Sequence changes in a minibinder against a DUF4258 domain-containing protein

The target was a DUF4258 domain-containing protein from Chloroflexota.

Target sequence: MDIASILDLFKRAVRGRQLKISLHALEEALVEHITRPEIETAMLNAQLLEDYPDWWLGPSCLLYGQTEAGRDLHIVAFYSGLPVTIITVYEPYPPKWVTPTLRGGYRQ

Starting binder sequence: SLLKNIRREIRYAMRAGMPKYAKRLKAIERKVKSGAGLTKAQALQQVRNVAIDKAGAQAKYNPLPPQ

This is the structural model for those sequences.
């Protein structure tokens, strides 16, 4: 599935109210005070950072988007179809993320 | 078998240093062993949900691995 099609799926999920949030993602969002509207806004303007097409639970990816207030969010979600399930969400920070788009502590 | 697969997932969670998820899997194992109101499909979905949550906790720090 190409990047444009993946991003369109997420926009459709937000607009059609077909976005599901895993228990872990809910817990992380509560800890970091991330609201559902913030997640939805970030998803609508997101770029794809990492693609996990071969993950054993299903095709998923890491998205980067911003809230209305300019808060940087990372969202990991399935893109196998609708409804979309969010696996986790967090605000990226050093040292794991030097910038919202650059991983730190990289190992190969 | 279902019980075999659950036990393997428990070992993987413990080896990963994630006993919280092993505890959830042990609870599912007990329900399956006792016959206490879980169908096979329900147990598989609960195991899948644990795996999704475990992967979410890992994904903050590292890319999701291939199969």
């Amino acid at each position: 599935m190409d990047i444009a099609s993946i991003l369109d799926l997420f926009k459709r999920a937000v607009r059609g109210r077909q976005l599901k949030i895993s228990l872990h993602a809910l817990e992380e969002a509560l800890v970091e005070h991330i609201t559902r509207p913030e997640i939805e806004t970030a998803m609508l303007n997101a770029q794809l950072l990492e693609d996990y097409p071969d993950w054993w639970l299903g095709p998923s990816c890491l998205l980067y988007g911003q809230t209305e207030a300019g808060r940087d969010l990372h969202i990991v979600a399935f893109y196998s179809g609708l409804p979309v399930t969010i696996i986790t969400v967090y605000e990226p920070y050093p040292p794991k993320w030097v910038t919202p788009t650059l991983r730190g502590g990289y190992r190969q | 078998s279902l019980l075999k697969n659950i036990r393997r997932e428990i070992r993987y969670a413990m080896r990963a240093g994630m006993p919280k998820y092993a505890k959830r899997l042990k609870a599912i194992e007990r329900k399956v062993k006792s016959g206490a109101g879980l169908t096979k499909a329900q147990a598989l979905q609960q195991v899948r949900n644990v795996a999704i949550d475990k992967a979410g906790a890992q994904a903050k720090y590292n890319p999701l691995p291939p199969q």

All structures and binding outcomes were computed, and none were measured.

Variant I52L was predicted to be a severely compromised binder relative to the starting sequence, which served as the first baseline. Ile52, in helix 3 of the binder, had rested against target Phe78 and Ile87, whereas the leucine design could not be placed reliably. The two side chains are equal in size, so this hydrophobic patch appeared sensitive to where the side chain branches.

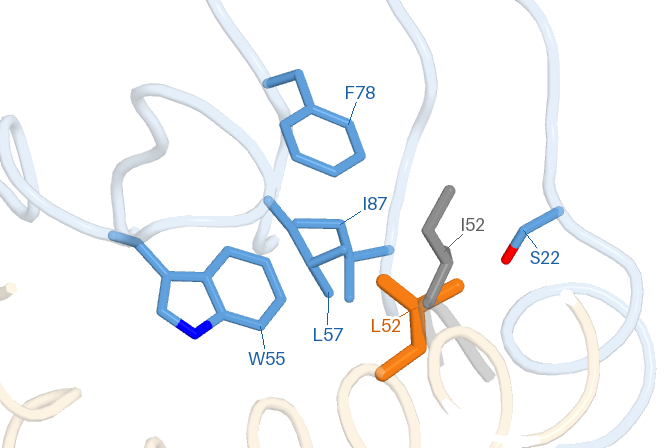
I52L is shown near target Trp55, Phe78 and Ile87, with the old side chain gray, the new one orange and target residues blue. Each close-up shows one of several predicted models, with close polar atoms joined by dashes; some don't hold up in repeat predictions, and the text doesn't count them.

K54M, also in helix 3, was classed as reducing predicted affinity. Neither lysine nor methionine kept a stable contact with the target, but the salt bridge from binder Lys20 to target Glu27 was lost, suggesting an indirect effect.

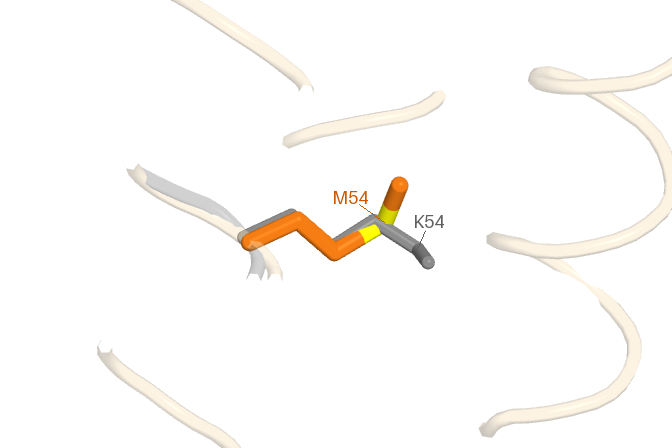
K54M is shown with no target residue close enough to draw.

Predicted binding was impaired by I52V. Valine kept the contact with target Phe78 but no longer reached Ile87, and binder Gln67 lost its backbone hydrogen bond to target Asp54. Valine shares isoleucine's branching but is one carbon smaller, which may explain why it cost less than leucine yet still fell short.

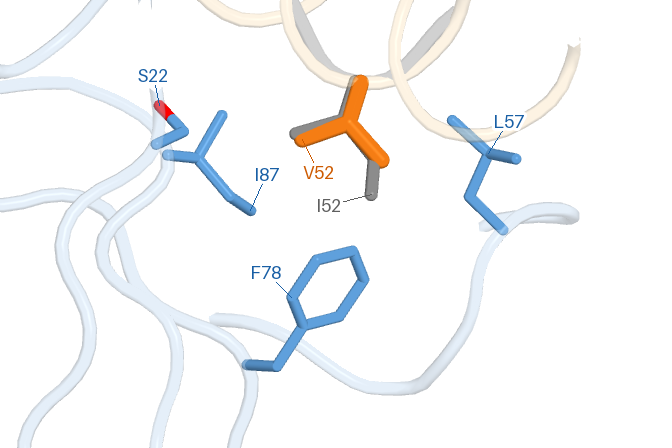
I52V is shown with target Ser22, Leu57, Phe78 and Ile87.

Variant N5D+N49D behaved in the predictions as a binder roughly equivalent to the baseline and was not retained. These positions, in binder helices 1 and 3, formed no lasting target contact as either asparagine or aspartate, so the added charges apparently had little to act on.

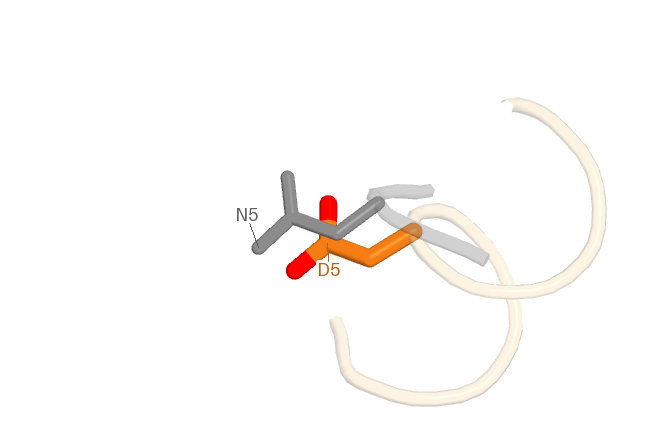
N5D is shown with no target residue within drawing range.

A59H, at the end of helix 3, was computed to be affinity-reducing. Alanine had only grazed target Val76, Thr88 and Tyr90. Histidine hydrogen-bonded to target Tyr52 and Tyr90 and lay against both, as well as Leu62 and Val76. The adjoining binder loop also traded contacts: Pro63 gained target Lys96 and Trp97, but Pro63 and Leu64 left target Tyr52, and binder Tyr61 left Lys96. Disturbing the loop may have cost more than the new hydrogen bonds returned.

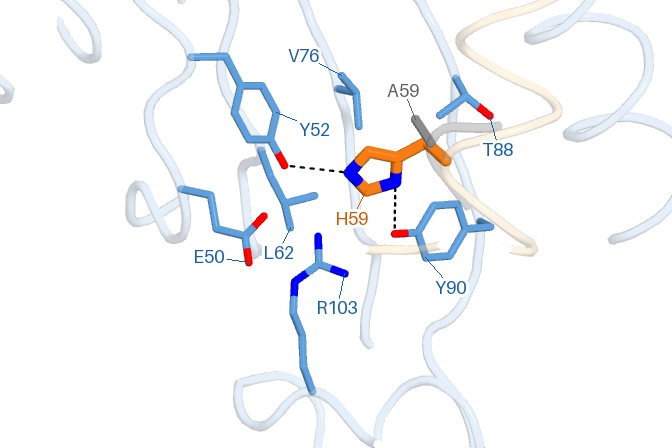
A59H is shown among target Tyr52, Leu62, Val76, Thr88 and Tyr90.

Modelled binding was severely impaired by G56L. The backbone of Gly56, in binder helix 3, had hydrogen-bonded to target His24, and with leucine no dependable binding mode emerged. Glycine's lack of a side chain probably allowed a close approach that leucine blocked.

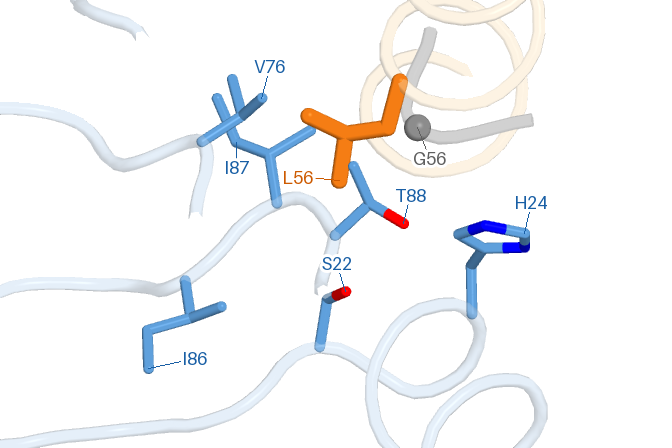
G56L is laid onto the baseline pose near target Ser22, His24, Ile87 and Thr88.

Variant A57I was modelled as a much weaker binder. Ala57, the next residue in helix 3, had also used its backbone to hydrogen-bond to target His24, and the isoleucine design had no reliable placement. A bulky, β-branched side chain may have crowded this tight junction or strained the helix.

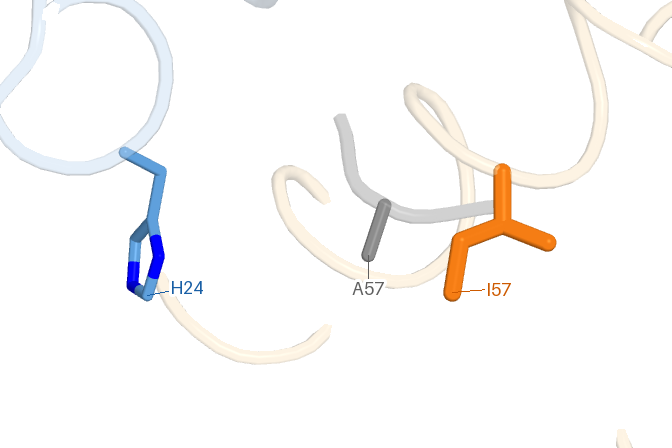
A57I is shown beside target His24.

R24K, in helix 2, was classed as strongly reducing predicted affinity. Arginine had brushed target Leu23, whereas lysine held no persistent contact. Binder Glu9 gained a contact with target Trp56, but binder Lys20 lost its salt bridge to target Glu27. Since the charge was conserved, arginine's reach or hydrogen-bonding capacity may have mattered, although its light contact hardly explained so large a loss.

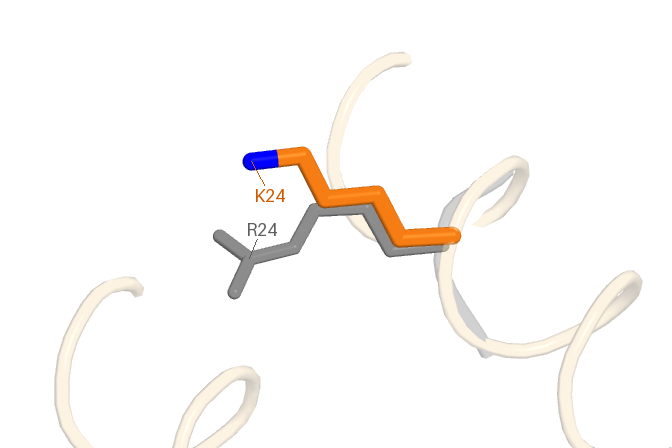
R24K is shown with the old binder laid onto the new pose and no target residue close enough to draw.

Binding under Y21G was predicted to be greatly impaired. Tyr21, in binder helix 2, had made only marginal contact with target His24, yet without it the complex could not be modelled with confidence. The ring may have supported the binder's fold beside the interface, and glycine also tends to destabilize helices.

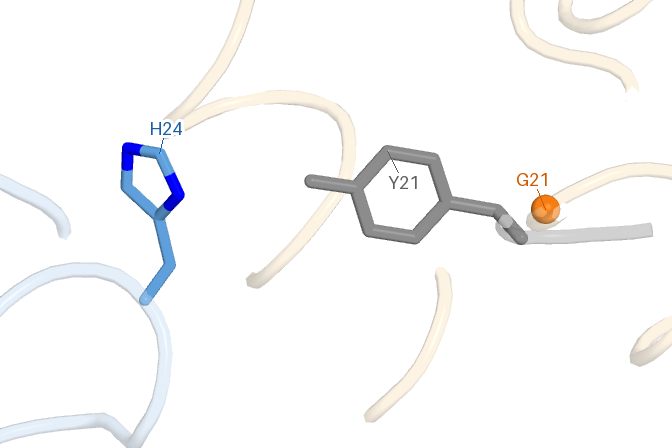
Y21G is shown next to target His24.

Variant R48W behaved in the model as a severely compromised binder. Arg48, in binder helix 3, had lain along target Leu57 and hydrogen-bonded to its backbone, while the tryptophan design found no well-defined position. A rigid indole probably could not replace a flexible chain ending in hydrogen-bond donors.

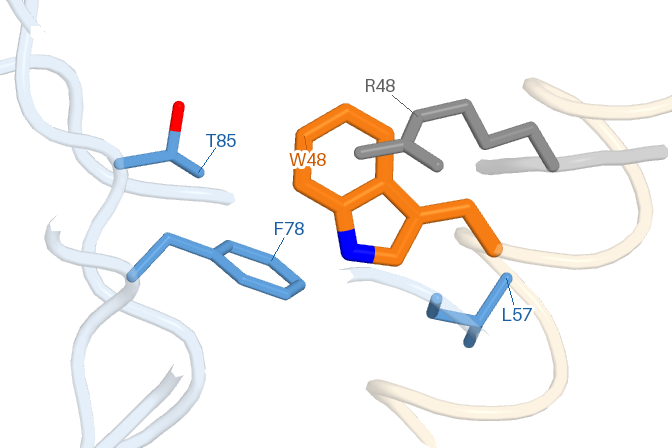
R48W is shown with target Leu57, Phe78 and Thr85.

Y21L was computed to be strongly affinity-reducing. As with glycine, the tyrosine's light contact with target His24 gave way to an uncertain placement of the whole binder. Leucine is hydrophobic and favors helices, so the two results together suggested a need for tyrosine's ring or hydroxyl beyond simple helix stability.

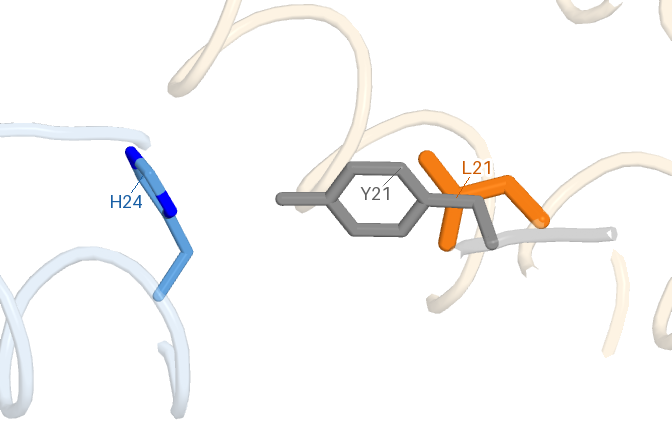
Y21L is shown alongside target His24.

Predicted binding was improved by E9Q, which became the baseline. Glu9, in binder helix 1, had no stable partner on the target, whereas glutamine made light contact with target Trp56. A neutral amide may be easier than a carboxylate to place beside an aromatic ring, though so small a contact offered only a partial explanation.

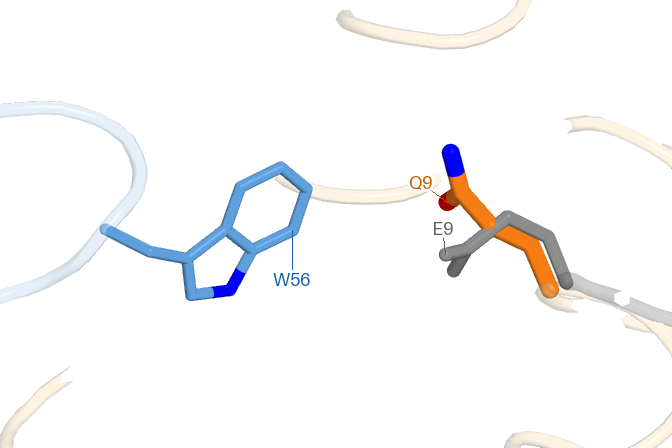
E9Q is shown near target Trp56.

Variant A51L+P65L was predicted to be an improved binder, and both changes joined E9Q in the baseline. In binder helix 3, Leu51 met target Trp56 and Leu57 as alanine had, presumably covering more of their hydrophobic surface. Position 65, in the binder's C-terminal loop, stayed in slight contact with target Trp55. Binder Pro66 gained a contact with target Asp54 as binder Gln67 lost its hydrogen bond there. This design alone could not apportion the gain between the two changes.

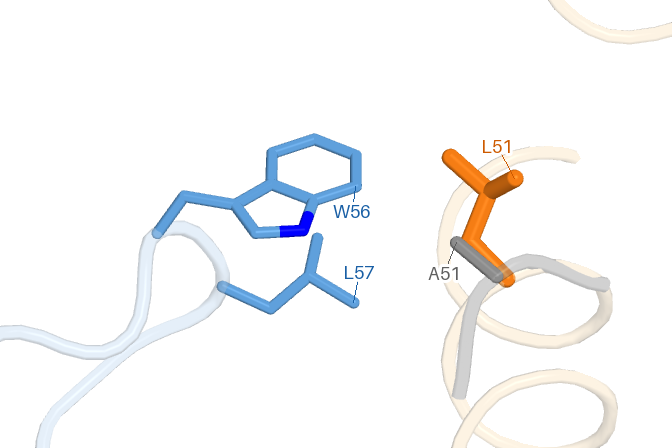
A51L is shown with target Trp56 and Leu57.

R24K+I52F was classed as sharply reducing predicted affinity. Binder Arg24 had skimmed target Leu23, and binder Ile52 had sat against target Phe78 and Ile87, but the new design yielded no trustworthy complex. Phenylalanine may have been too large for the patch. However, R24K had already been very damaging alone, so the loss could not be assigned to I52F.

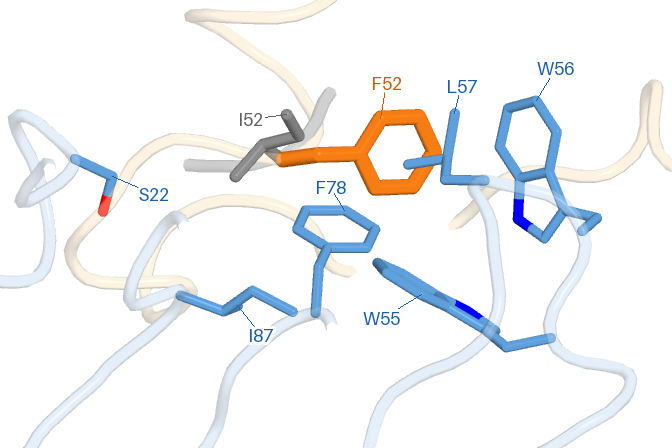
I52F is laid onto the baseline pose near target Trp55, Leu57, Phe78 and Ile87.

Computed binding was severely impaired by A59E+L65V. Binder position 59 exchanged its light contacts with target Val76, Thr88 and Tyr90 for one with Lys96, and binder position 65 moved from the edge of target Trp55 to that of Arg103. Binder Lys60 and Pro66 lost their contacts with target Tyr90 and Asp54, respectively. The site that housed alanine probably accommodated a larger, charged side chain poorly.

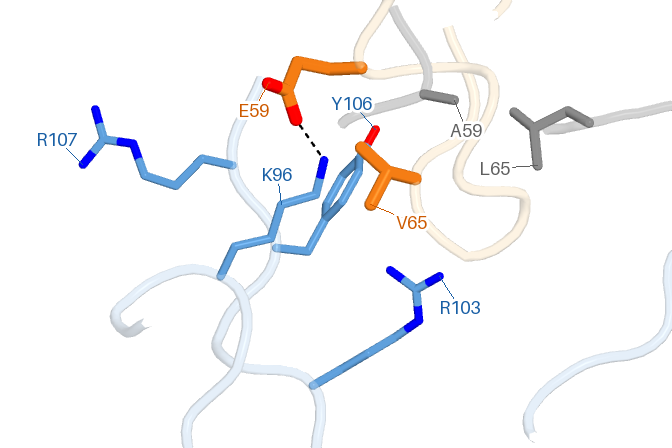
A59E+L65V is shown with the old binder laid onto the new pose, near target Lys96, Arg103, Tyr106 and Arg107.

Variant L65V was modelled as about equivalent to the baseline and was not adopted. Valine kept leucine's glancing contact with target Trp55 and added one with Trp56. This tolerance pointed to A59E as the likely source of the preceding loss.

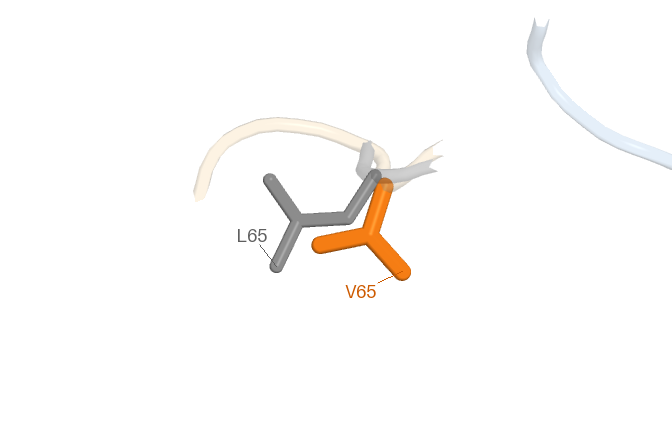
L65V is shown with no target residue near enough to include.

L51A+D53K was predicted to be affinity-reducing. Asp53, in binder helix 3, had hydrogen-bonded to the backbone of target Leu23 and His24, near a helix start where exposed amides typically suit a carboxylate. Lysine still touched His24 but formed a salt bridge with target Glu27, which binder Lys20 lost. Binder Ala51 retained target Leu57 but not Trp56. The binder shifted, bringing its Tyr12 and Tyr21 onto target Trp56 and breaking the hydrogen bonds from its Arg48 and Gly56 to target Leu57 and His24. Either change could have contributed.

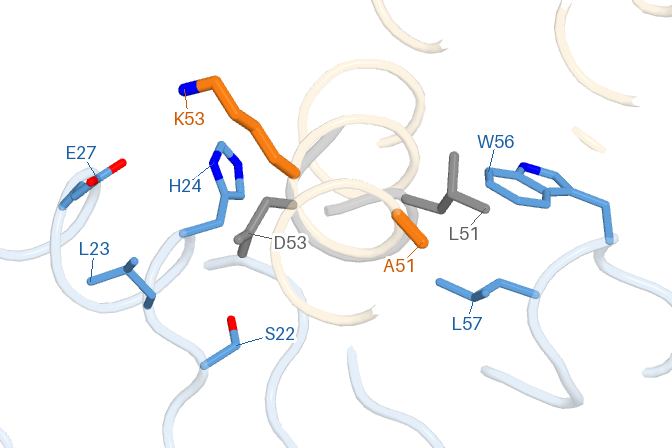
L51A+D53K is shown with target Leu23, His24, Glu27, Trp56 and Leu57.

Modelled binding was improved by P63G, which was carried into the baseline. Proline, in the binder's C-terminal loop, had leaned on target Tyr52 and Arg103, whereas glycine only grazed these and Glu50. In exchange, binder Tyr61 settled against target Tyr90 and hydrogen-bonded to it through its own backbone, and binder Lys60 added close contact with target Glu28. Removing proline's constraint probably let the neighboring residues seat better.

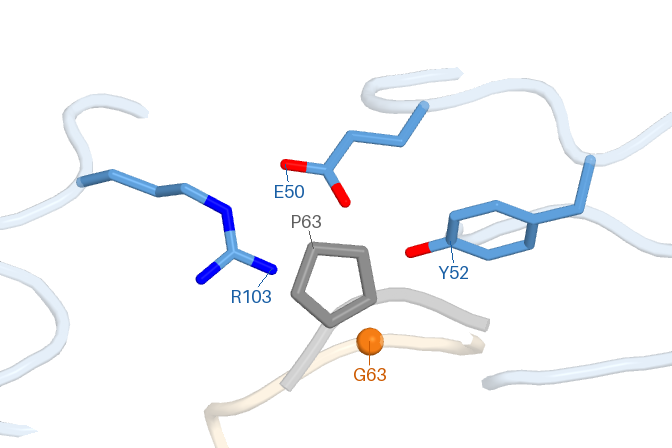
P63G is shown with target Glu50, Tyr52 and Arg103.

Variant L65P was predicted to bind about as well as the baseline and was not kept. In the Gly63 background, the backbone of binder Leu65 had hydrogen-bonded to target Trp55, and proline rested against that residue instead. The neutral reversion suggested that A51L had supplied the earlier paired gain, although the loop had changed in the meantime.

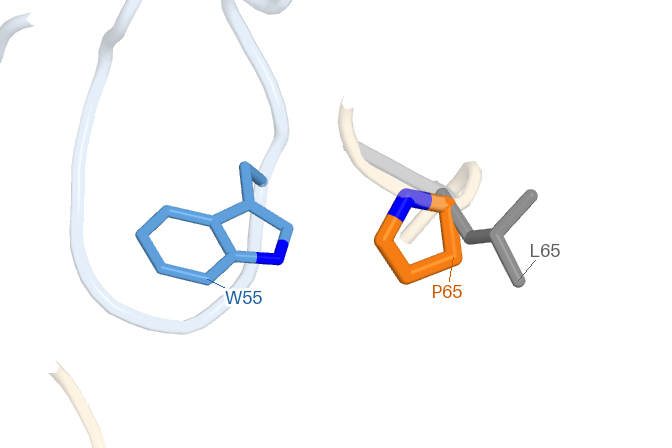
L65P is shown beside target Trp55.

The best design overall carried E9Q+A51L+P63G+P65L. It was predicted to bind far better than the starting sequence, and its interface was modelled with confidence.

Final binder sequence: SLLKNIRRQIRYAMRAGMPKYAKRLKAIERKVKSGAGLTKAQALQQVRNVLIDKAGAQAKYNGLLPQ

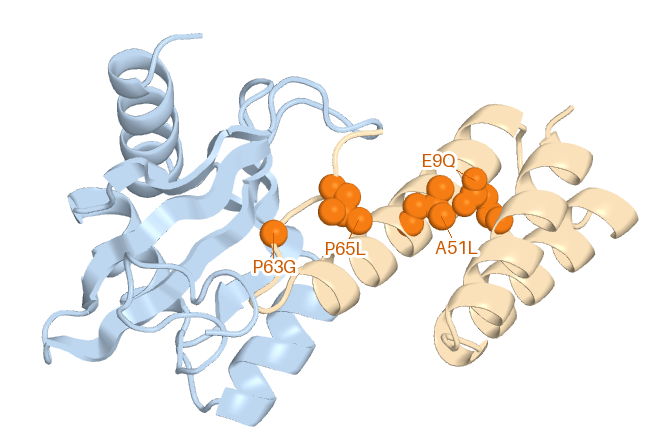
The final complex is shown with the target pale blue, the binder pale orange and the side chains that differ from the start as orange spheres.

The predictions favored a binder anchored by helix 3. They preferred isoleucine at position 52 against target Phe78 and Ile87, arginine at 48 for the backbone of target Leu57, and probably leucine at 51 against target Trp56. Aspartate at 53 suited the backbone of target Leu23 and His24, though it was never changed alone. Small residues were favored at binder positions 56 and 57, whose backbones bonded to target His24, and at 59. In helix 2, binder Lys20 paired with target Glu27, and binder Tyr21 and Arg24 were best retained despite their sparse contacts. In helix 1, neutral glutamine was preferred to glutamate at position 9.

In the binder's loop, the best model placed Lys60 against target Glu28 and Glu32, Tyr61 among target Tyr90, Pro92, Lys96 and Trp97, and Leu64 on target Tyr52, Trp55 and Val76. Glycine was favored over proline at binder position 63, while 65 accepted leucine, valine or proline. The predictions argued against reshaping the binder's Ile52, adding bulk at 56, 57 or 59, replacing its Arg48 with tryptophan, and assuming that a residue with little direct contact, such as its Tyr21, Arg24 or Lys54, was free to change.